Our target is a TfoX N-terminal domain-containing protein from Methanobacterium.

Target sequence: MKYYDEIISGKLRLQLEKEIMDWPDVSTKKMFGCPCYMVDEKIFVFLVTNGIVITQLKPDELKGLQKLTNTLYFQAGKRTVKKWTKITVTSEAELMQLLPYIKMSYNSLMGD

Starting minibinder sequence: MSREEVVAEAYRVLKKAVEEENRELAVRVARILRENGMTLDEFEEGLSDSAKQVLYIGYQELDEIEDELDAQ

This is the structural model for those sequences.
């Protein structure tokens, strides 16, 4: 798939789902092959090949993530989507480091 | 087309692109907006996250098409 390759990122997907699918009210669907994880039809994280996009971080949470690892703002062509943060993730260990930030994004949808 | 007509048409095509997961329709939305001088920021307000994903894919692929033409 152009945006998500299960052969390359399937192990990452399985680990992510193991960690988050038991969280209350989480659902999943695919958009253009990208697995998306949602609460009430709002996405809090989705997968791309070799990475994740975290979508609901507050500004101070985003600054914390930027100190932890290299991040990119999501690109819609030449336009920067500043609310959506893309992080390259190629290992389960890297994913586990990011899990607190994925939880922060989820909590934003839960009213926290 | 009036601004209201552009928005209505872009929204109608976007809804169909989301329902069908149709990349060609996603590109068409981006083209409608660009040809009529509307920015992504002006149009994306109030869209669901699924609709935003589709819209962003449309802009990504439209820019790829234009970059390919410029490289010729």
């Amino acid at each position: 798939m152009k945006y998500y390759d299960e052969i390359i990122s399937g192990k990452l997907r399985l680990q992510l789902e193991k960690e988050i699918m038991d969280w209350p009210d989480v659902s999943t669907k695919k958009m253009f092959g990208c697995p998306c994880y949602m609460v009430d039809e709002k996405i809090f994280v989705f997968l791309v090949t070799n990475g994740i996009v975290i979508t609901q971080l507050k500004p101070d949470e985003l600054k914390g993530l930027q100190k932890l690892t290299n991040t990119l703002y999501f690109q819609a062509g030449k336009r920067t989507v500043k609310k959506w943060t893309k992080i390259t993730v190629t290992s389960e260990a890297e994913l586990m480091q990011l899990l607190p930030y994925i939880k922060m994004s989820y909590n934003s949808l839960m009213g926290d | 087309m009036s601004r209201e007509e552009v928005v209505a048409e872009a929204y109608r095509v976007l809804k169909k692109a989301v329902e069908e997961e149709n990349r060609e329709l996603a590109v068409r939305v981006a083209r409608i907006l660009r040809e009529n001088g509307m920015t992504l920021d002006e149009f994306e307000e109030g869209l669901s996250d699924s609709a935003k994903q589709v819209l962003y894919i449309g802009y990504q692929e439209l820019d790829e098409i234009e970059d390919e033409l410029d490289a010729q």

All the structures and binding effects here come from computation, and none has been measured in the laboratory.

We begin with V54→L and I57→E, both in the binder's fourth helix, and predicted binding is greatly reduced. In the starting design, both positions rest against the target's F32, and I57 also meets its Y3. The mutant cannot be placed reliably on the target. A charge among aromatic rings is a plausible cause, though the larger leucine may contribute.

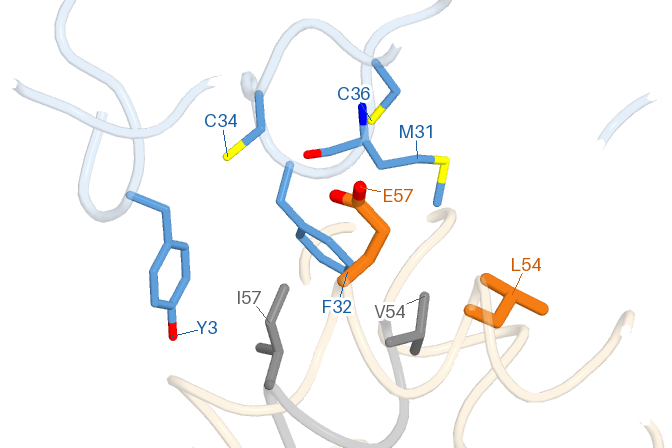
I57→E and V54→L on the earlier design's pose near target Y3, M31 and F32, with old side chains gray, new ones orange and target residues blue. Here and below, any dashes link polar atoms that lie close in one sampled model; the text follows the consensus of the predictions, so the two can differ.

The next mutant combines E21→Y, in a binder loop, with Y56→N, in helix 4. It is expected to be a much weaker binder. E21 touches the target's M31 and hydrogen bonds to the F32 backbone, while Y56 lies across target F74, A76, V81 and W84. The new binding geometry is uncertain, but a small, polar asparagine probably cannot cover that hydrophobic patch.

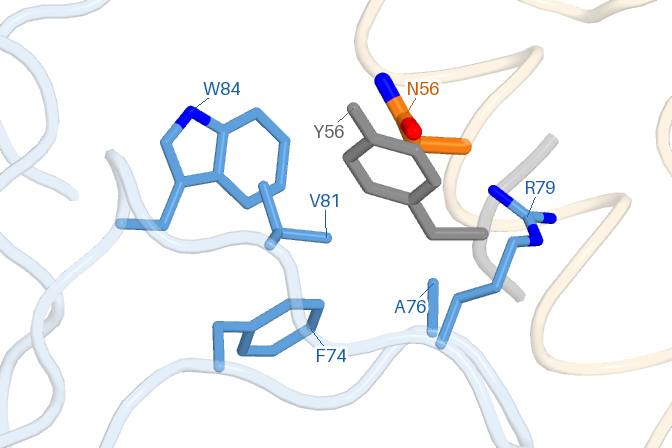
Y56→N beside target F74, A76, V81 and W84.

Together, K52→V and E64→F in helix 4 are predicted to destabilize the complex severely. K52 lies along the target's W84, and E64 forms a salt bridge with its K2. Valine has less reach and phenylalanine has no charge, but with no dependable model of this complex, we cannot say which matters.

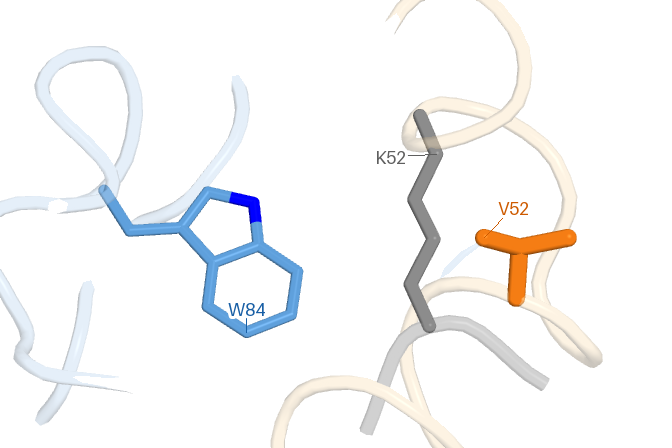
K52→V beside target W84.

Now take D49→E alone, early in helix 4. Predicted binding is reduced. The aspartate hydrogen bonds to the target's I43 backbone and Q56, and the mutant has no well-defined placement. Since the charge is preserved, the extra methylene may be upsetting the geometry of those bonds.

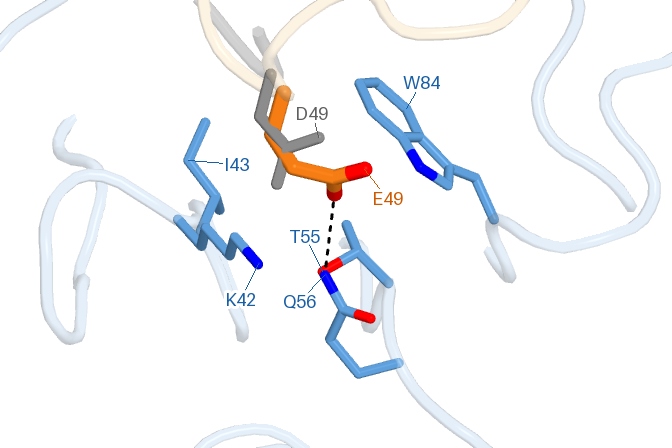
D49→E near target I43 and Q56.

With Y56→D and Y59→L, the design is far inferior by the score. Both helix 4 tyrosines contact the target's A76, and Y56 covers the surrounding hydrophobic patch as well. Again no trustworthy arrangement emerges. Both replacements of Y56 suggest that this surface wants a large ring, although each has a companion mutation.

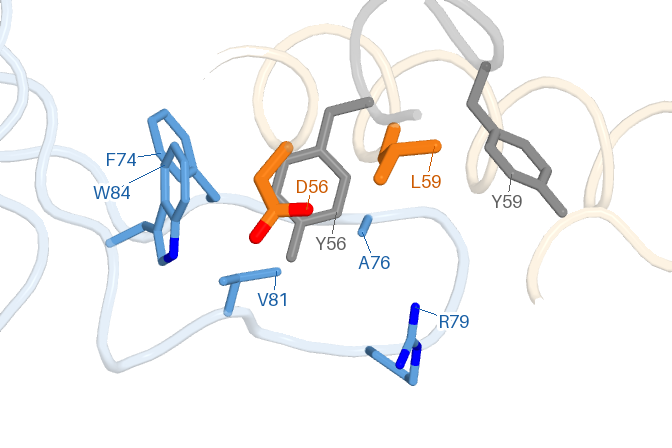
Y56→D and Y59→L near target F74, A76, V81 and W84.

Next come V54→I and E64→L, which are expected to enhance affinity greatly. The binder shifts on the target. Position 54 moves from target F32 to M31, and L64 gives up the salt bridge and only grazes K2. The binder's V18, in helix 1, now nestles against M31 and F32 and makes a backbone-to-backbone hydrogen bond with F32, while binder E21 loses its bond to that residue and R23 loses its contact. The gain may come from this new seating, and neither mutation can take sole credit. Both go forward in the current lead.

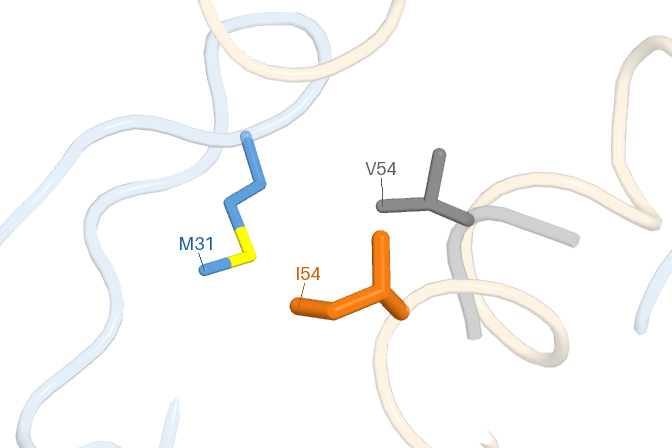
V54→I beside target M31, with the old binder laid onto the new pose.

On that background, the loop mutation E21→A improves predicted binding. Glutamate and alanine both touch the target's F32, so the contacts alone do not explain it. Perhaps, with its hydrogen bond already gone, the glutamate is just a charge stranded beside an aromatic ring. A21 joins the current lead.

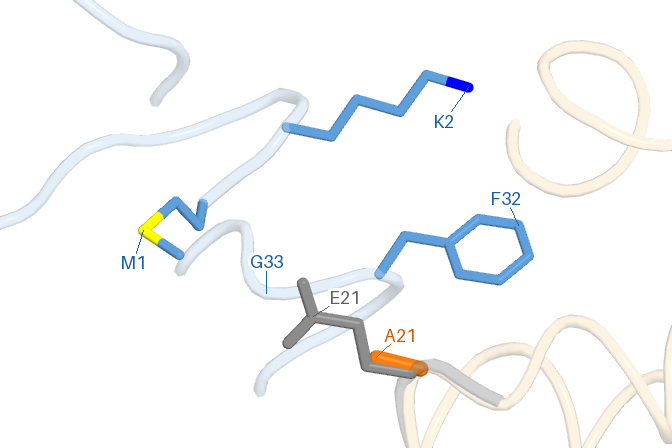
E21→A near target F32 and G33.

Pairing D49→E with G58→A gives what is expected to be a stronger binder. In the shifted pose, neither acid at position 49 makes a lasting contact, which may be why glutamate is now tolerated. In helix 4, G58 hardly reaches the target's F32, whereas the alanine methyl settles against it. Alanine also favors helices, so it is the likelier contributor, though it is not tested alone. Nearby, binder Q60 trades target F74 and A76 for G77. We keep both mutations.

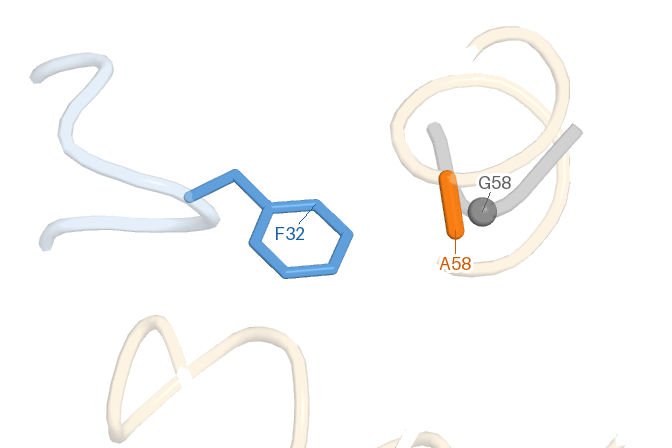
G58→A beside target F32.

Now consider D41→E in helix 3 with Q60→A in helix 4. These are expected to reduce affinity. Either acid at position 41 forms a salt bridge with the target's R79. Q60, however, fits against target Y3 and G77, which alanine only brushes, and the neighboring binder E61 loses a hydrogen bond to Y3. That points toward position 60, and the current lead stands.

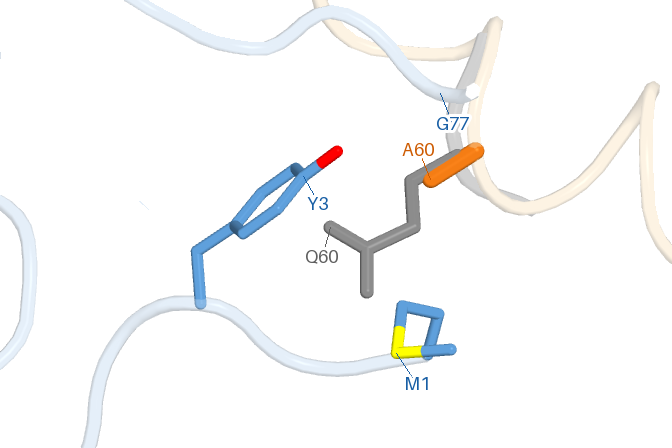
Q60→A near target M1, Y3 and G77.

When D41→E is paired with D67→E instead, predicted binding is essentially unchanged. Position 41 retains its salt bridge to target R79, and position 67, far along helix 4, retains its bridge to target K78. These long, flexible partners can presumably adjust to either acid. Neither mutation is kept.

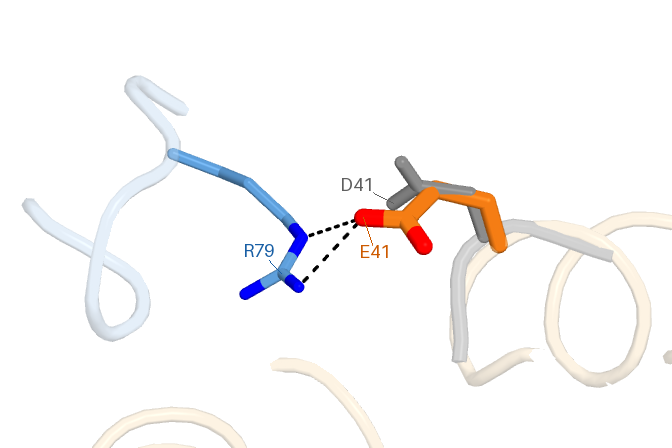
D41→E beside target R79.

Our next mutant, Q53→M with A58→Y in helix 4, is predicted to destabilize the complex substantially. Methionine still contacts the target's I43 and W84 and adds T55, but it cannot make the glutamine's hydrogen bond to the I43 backbone. Tyrosine, for all its size, only skims F32, suggesting that it does not fit where the methyl sits. The binder's D67 also loses its salt bridge to K78.

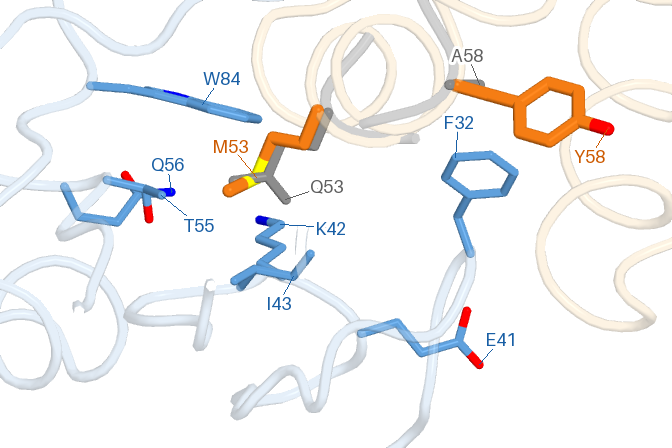
Q53→M and A58→Y near target F32, I43, T55 and W84.

For L40→I and Q60→Y, predicted binding is sharply reduced. Position 40, in helix 3, has only a glancing contact with target R79 before and after. Y60 meets target Y3 and hydrogen bonds to it through the backbone, but no longer contacts G77. Two other hydrogen bonds disappear, from binder E61 to Y3 and from binder D63 to the K78 backbone. The ring may be disturbing how this stretch of helix sits between the target's loops.

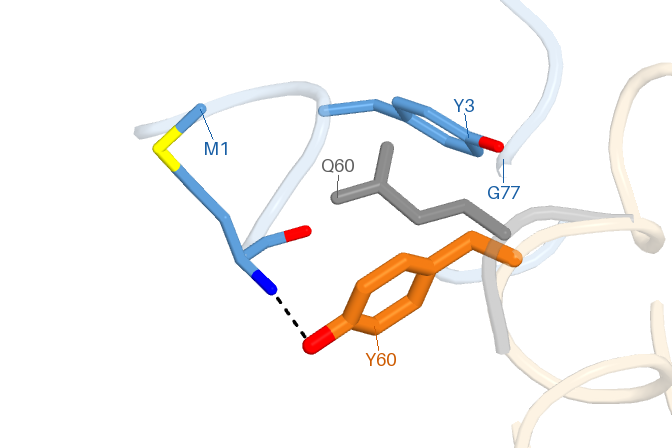
Q60→Y near target M1, Y3 and G77.

What about Q60→A by itself? It is expected to be a far weaker binder than the current lead. Alanine contacts target Y3 and F74 and gains a backbone hydrogen bond to Y3, but the G77 contact goes, along with the same E61 and D63 bonds. Glutamine thus seems to suit this space better than either a smaller or a bulkier residue. The contacts do not explain why the penalty is milder alongside D41→E.

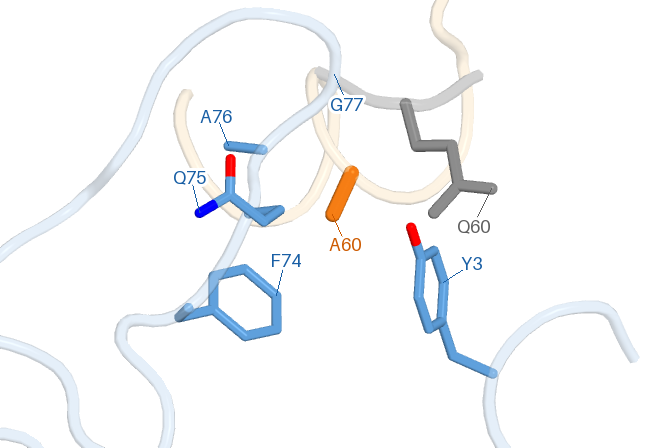
Q60→A near target Y3, F74, A76 and G77.

We turn to E19→Q in helix 1 and A21→I in the adjoining loop, a mutant that is inferior by the score. E19 forms a salt bridge with the target's K29, while the neutral glutamine merely grazes K30. Isoleucine keeps the F32 contact and adds target M1, and the binder's K15 is no longer close to the like-charged K29. Those apparent benefits may not repay the lost salt bridge, or isoleucine may carry a cost of its own.

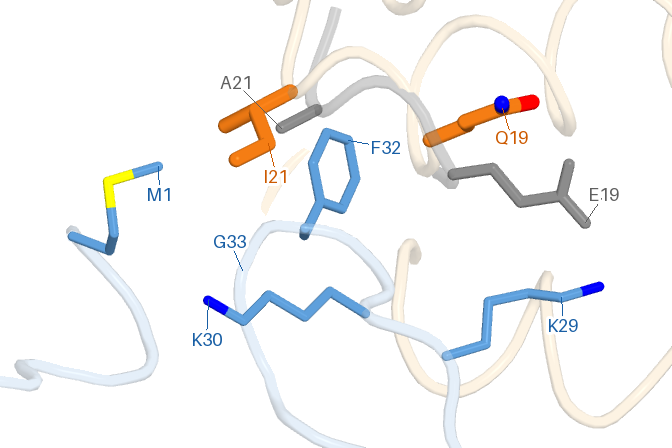
A21→I and E19→Q near target M1, K29, K30 and F32.

Y59→A and L64→R, both in helix 4, are predicted to destabilize the complex. The tyrosine spans target A76 and R79, and alanine reaches only A76. Position 64 exchanges faint contacts with target K2 and Y3 for a faint one with M1, and its new positive charge may be unwelcome near K2. Binder E61 loses a hydrogen bond to Y3 and its contact with F32. Gains elsewhere, including a salt bridge from binder E44 to R79, apparently do not compensate.

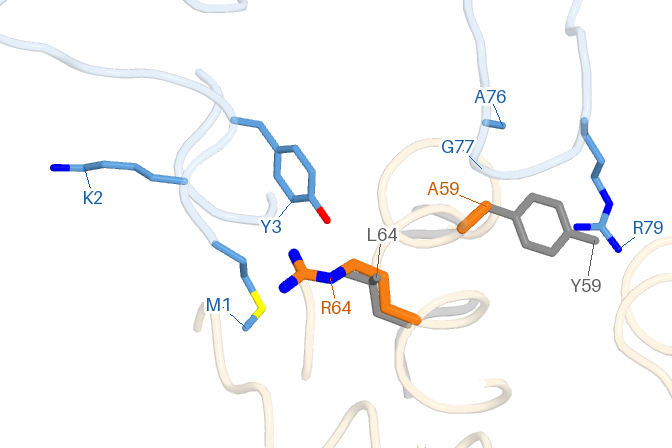
Y59→A and L64→R near target M1, K2, Y3, A76 and R79.

With D41→E alone, predicted binding stays about the same. The salt bridge to target R79 survives, supporting the idea that this site accepts either length of acid. The current lead keeps its aspartate.

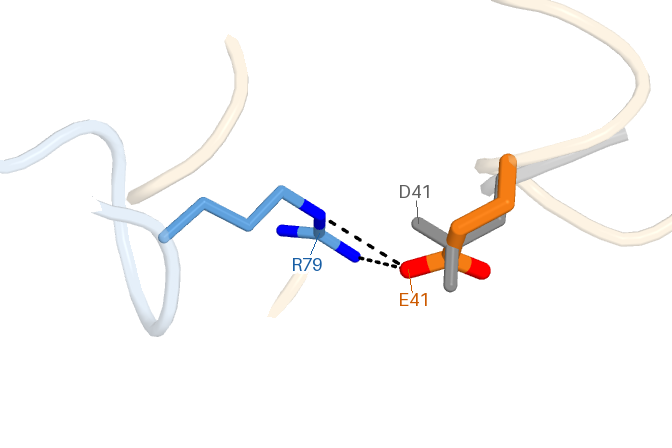
D41→E on its own, beside target R79.

The combination of V18→M and Q53→D is expected to reduce affinity markedly. In helix 1, methionine preserves the valine's contacts with target M31 and F32, including the backbone hydrogen bond. In helix 4, aspartate gains a salt bridge with target K42 and stays against W84, but loses I43 and its backbone bond. Binder Q60 also leaves G77. Both replacements of Q53 forfeit the bond to I43, which suggests that it matters, though neither is tested alone.

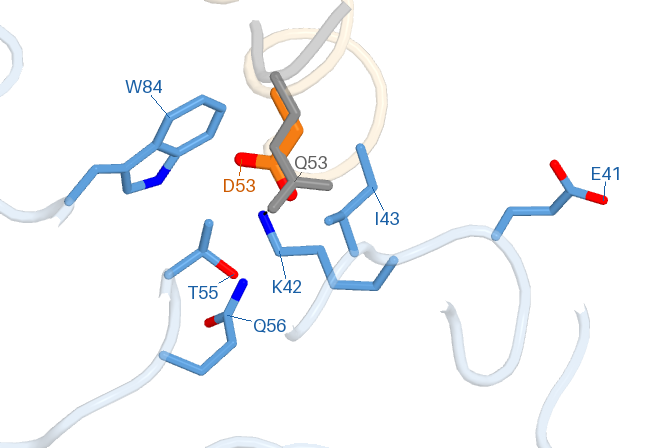
Q53→D near target K42, I43 and W84.

With E44→G in helix 3 and I57→Q in helix 4, predicted binding is greatly reduced. E44 has little contact with target R79, whereas I57 sits among target M31, F46 and W84. The mutant has no reliable docking position. A polar amide in that hydrophobic site is a likely problem, as glutamate seems to be at the same position, but glycine could also weaken helix 3.

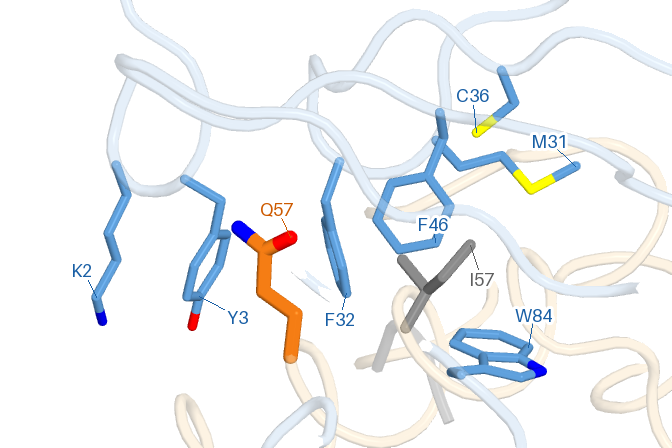
I57→Q on the earlier design's pose, near target M31, F46 and W84.

The best design overall therefore carries E21→A, D49→E, V54→I, G58→A and E64→L. It is expected to be a much stronger binder than the starting design, and its interface is modelled with confidence.

Final sequence: MSREEVVAEAYRVLKKAVEEANRELAVRVARILRENGMTLDEFEEGLSESAKQILYIAYQELDLIEDELDAQ

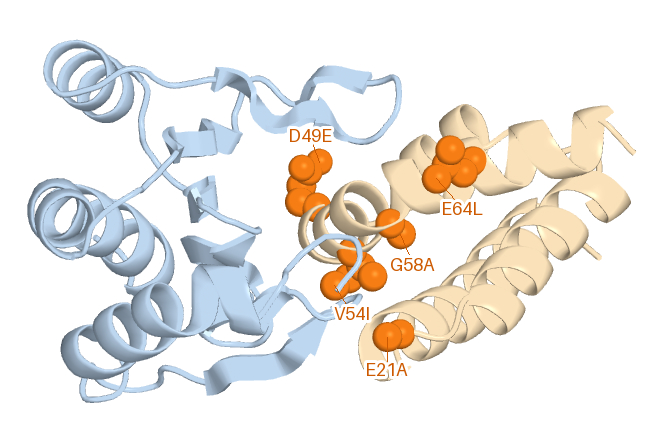
The whole final complex, with the target pale blue, the binder pale orange and the side chains that differ from the start as orange spheres.

So what does this target want? The predictions favor a hydrophobic center supplied mostly by binder helix 4, with I54 against target M31, I57 among M31, F46 and W84, and aromatic Y56 over V81 and W84. Around target F32 they favor compact, nonpolar residues, namely A21, A58 and V18, whose backbone also bonds to it. Binder Y59 extends the surface over A76 and R79.

Around that center, they favor glutamine at binder position 53, bonding to the I43 backbone, and at 60, between Y3 and G77. Acids face the target's positive charges: E19 to K29, E61 to K2, D67 to K78, and D41 and D63 to R79. E61 and D63 also supply hydrogen bonds to Y3 and K78, and either acid serves at 41 and 67.

The predictions argue against replacing Q60 and, less directly because these mutations come in pairs, against polar residues at 57, small polar ones at 56, a large ring at 58, and losing Q53 or the charge at 19. They also favor judging each contact in its current pose, since the best design gives up a salt bridge at 64 and carries a glutamate at 49 that is unfavorable in the starting design.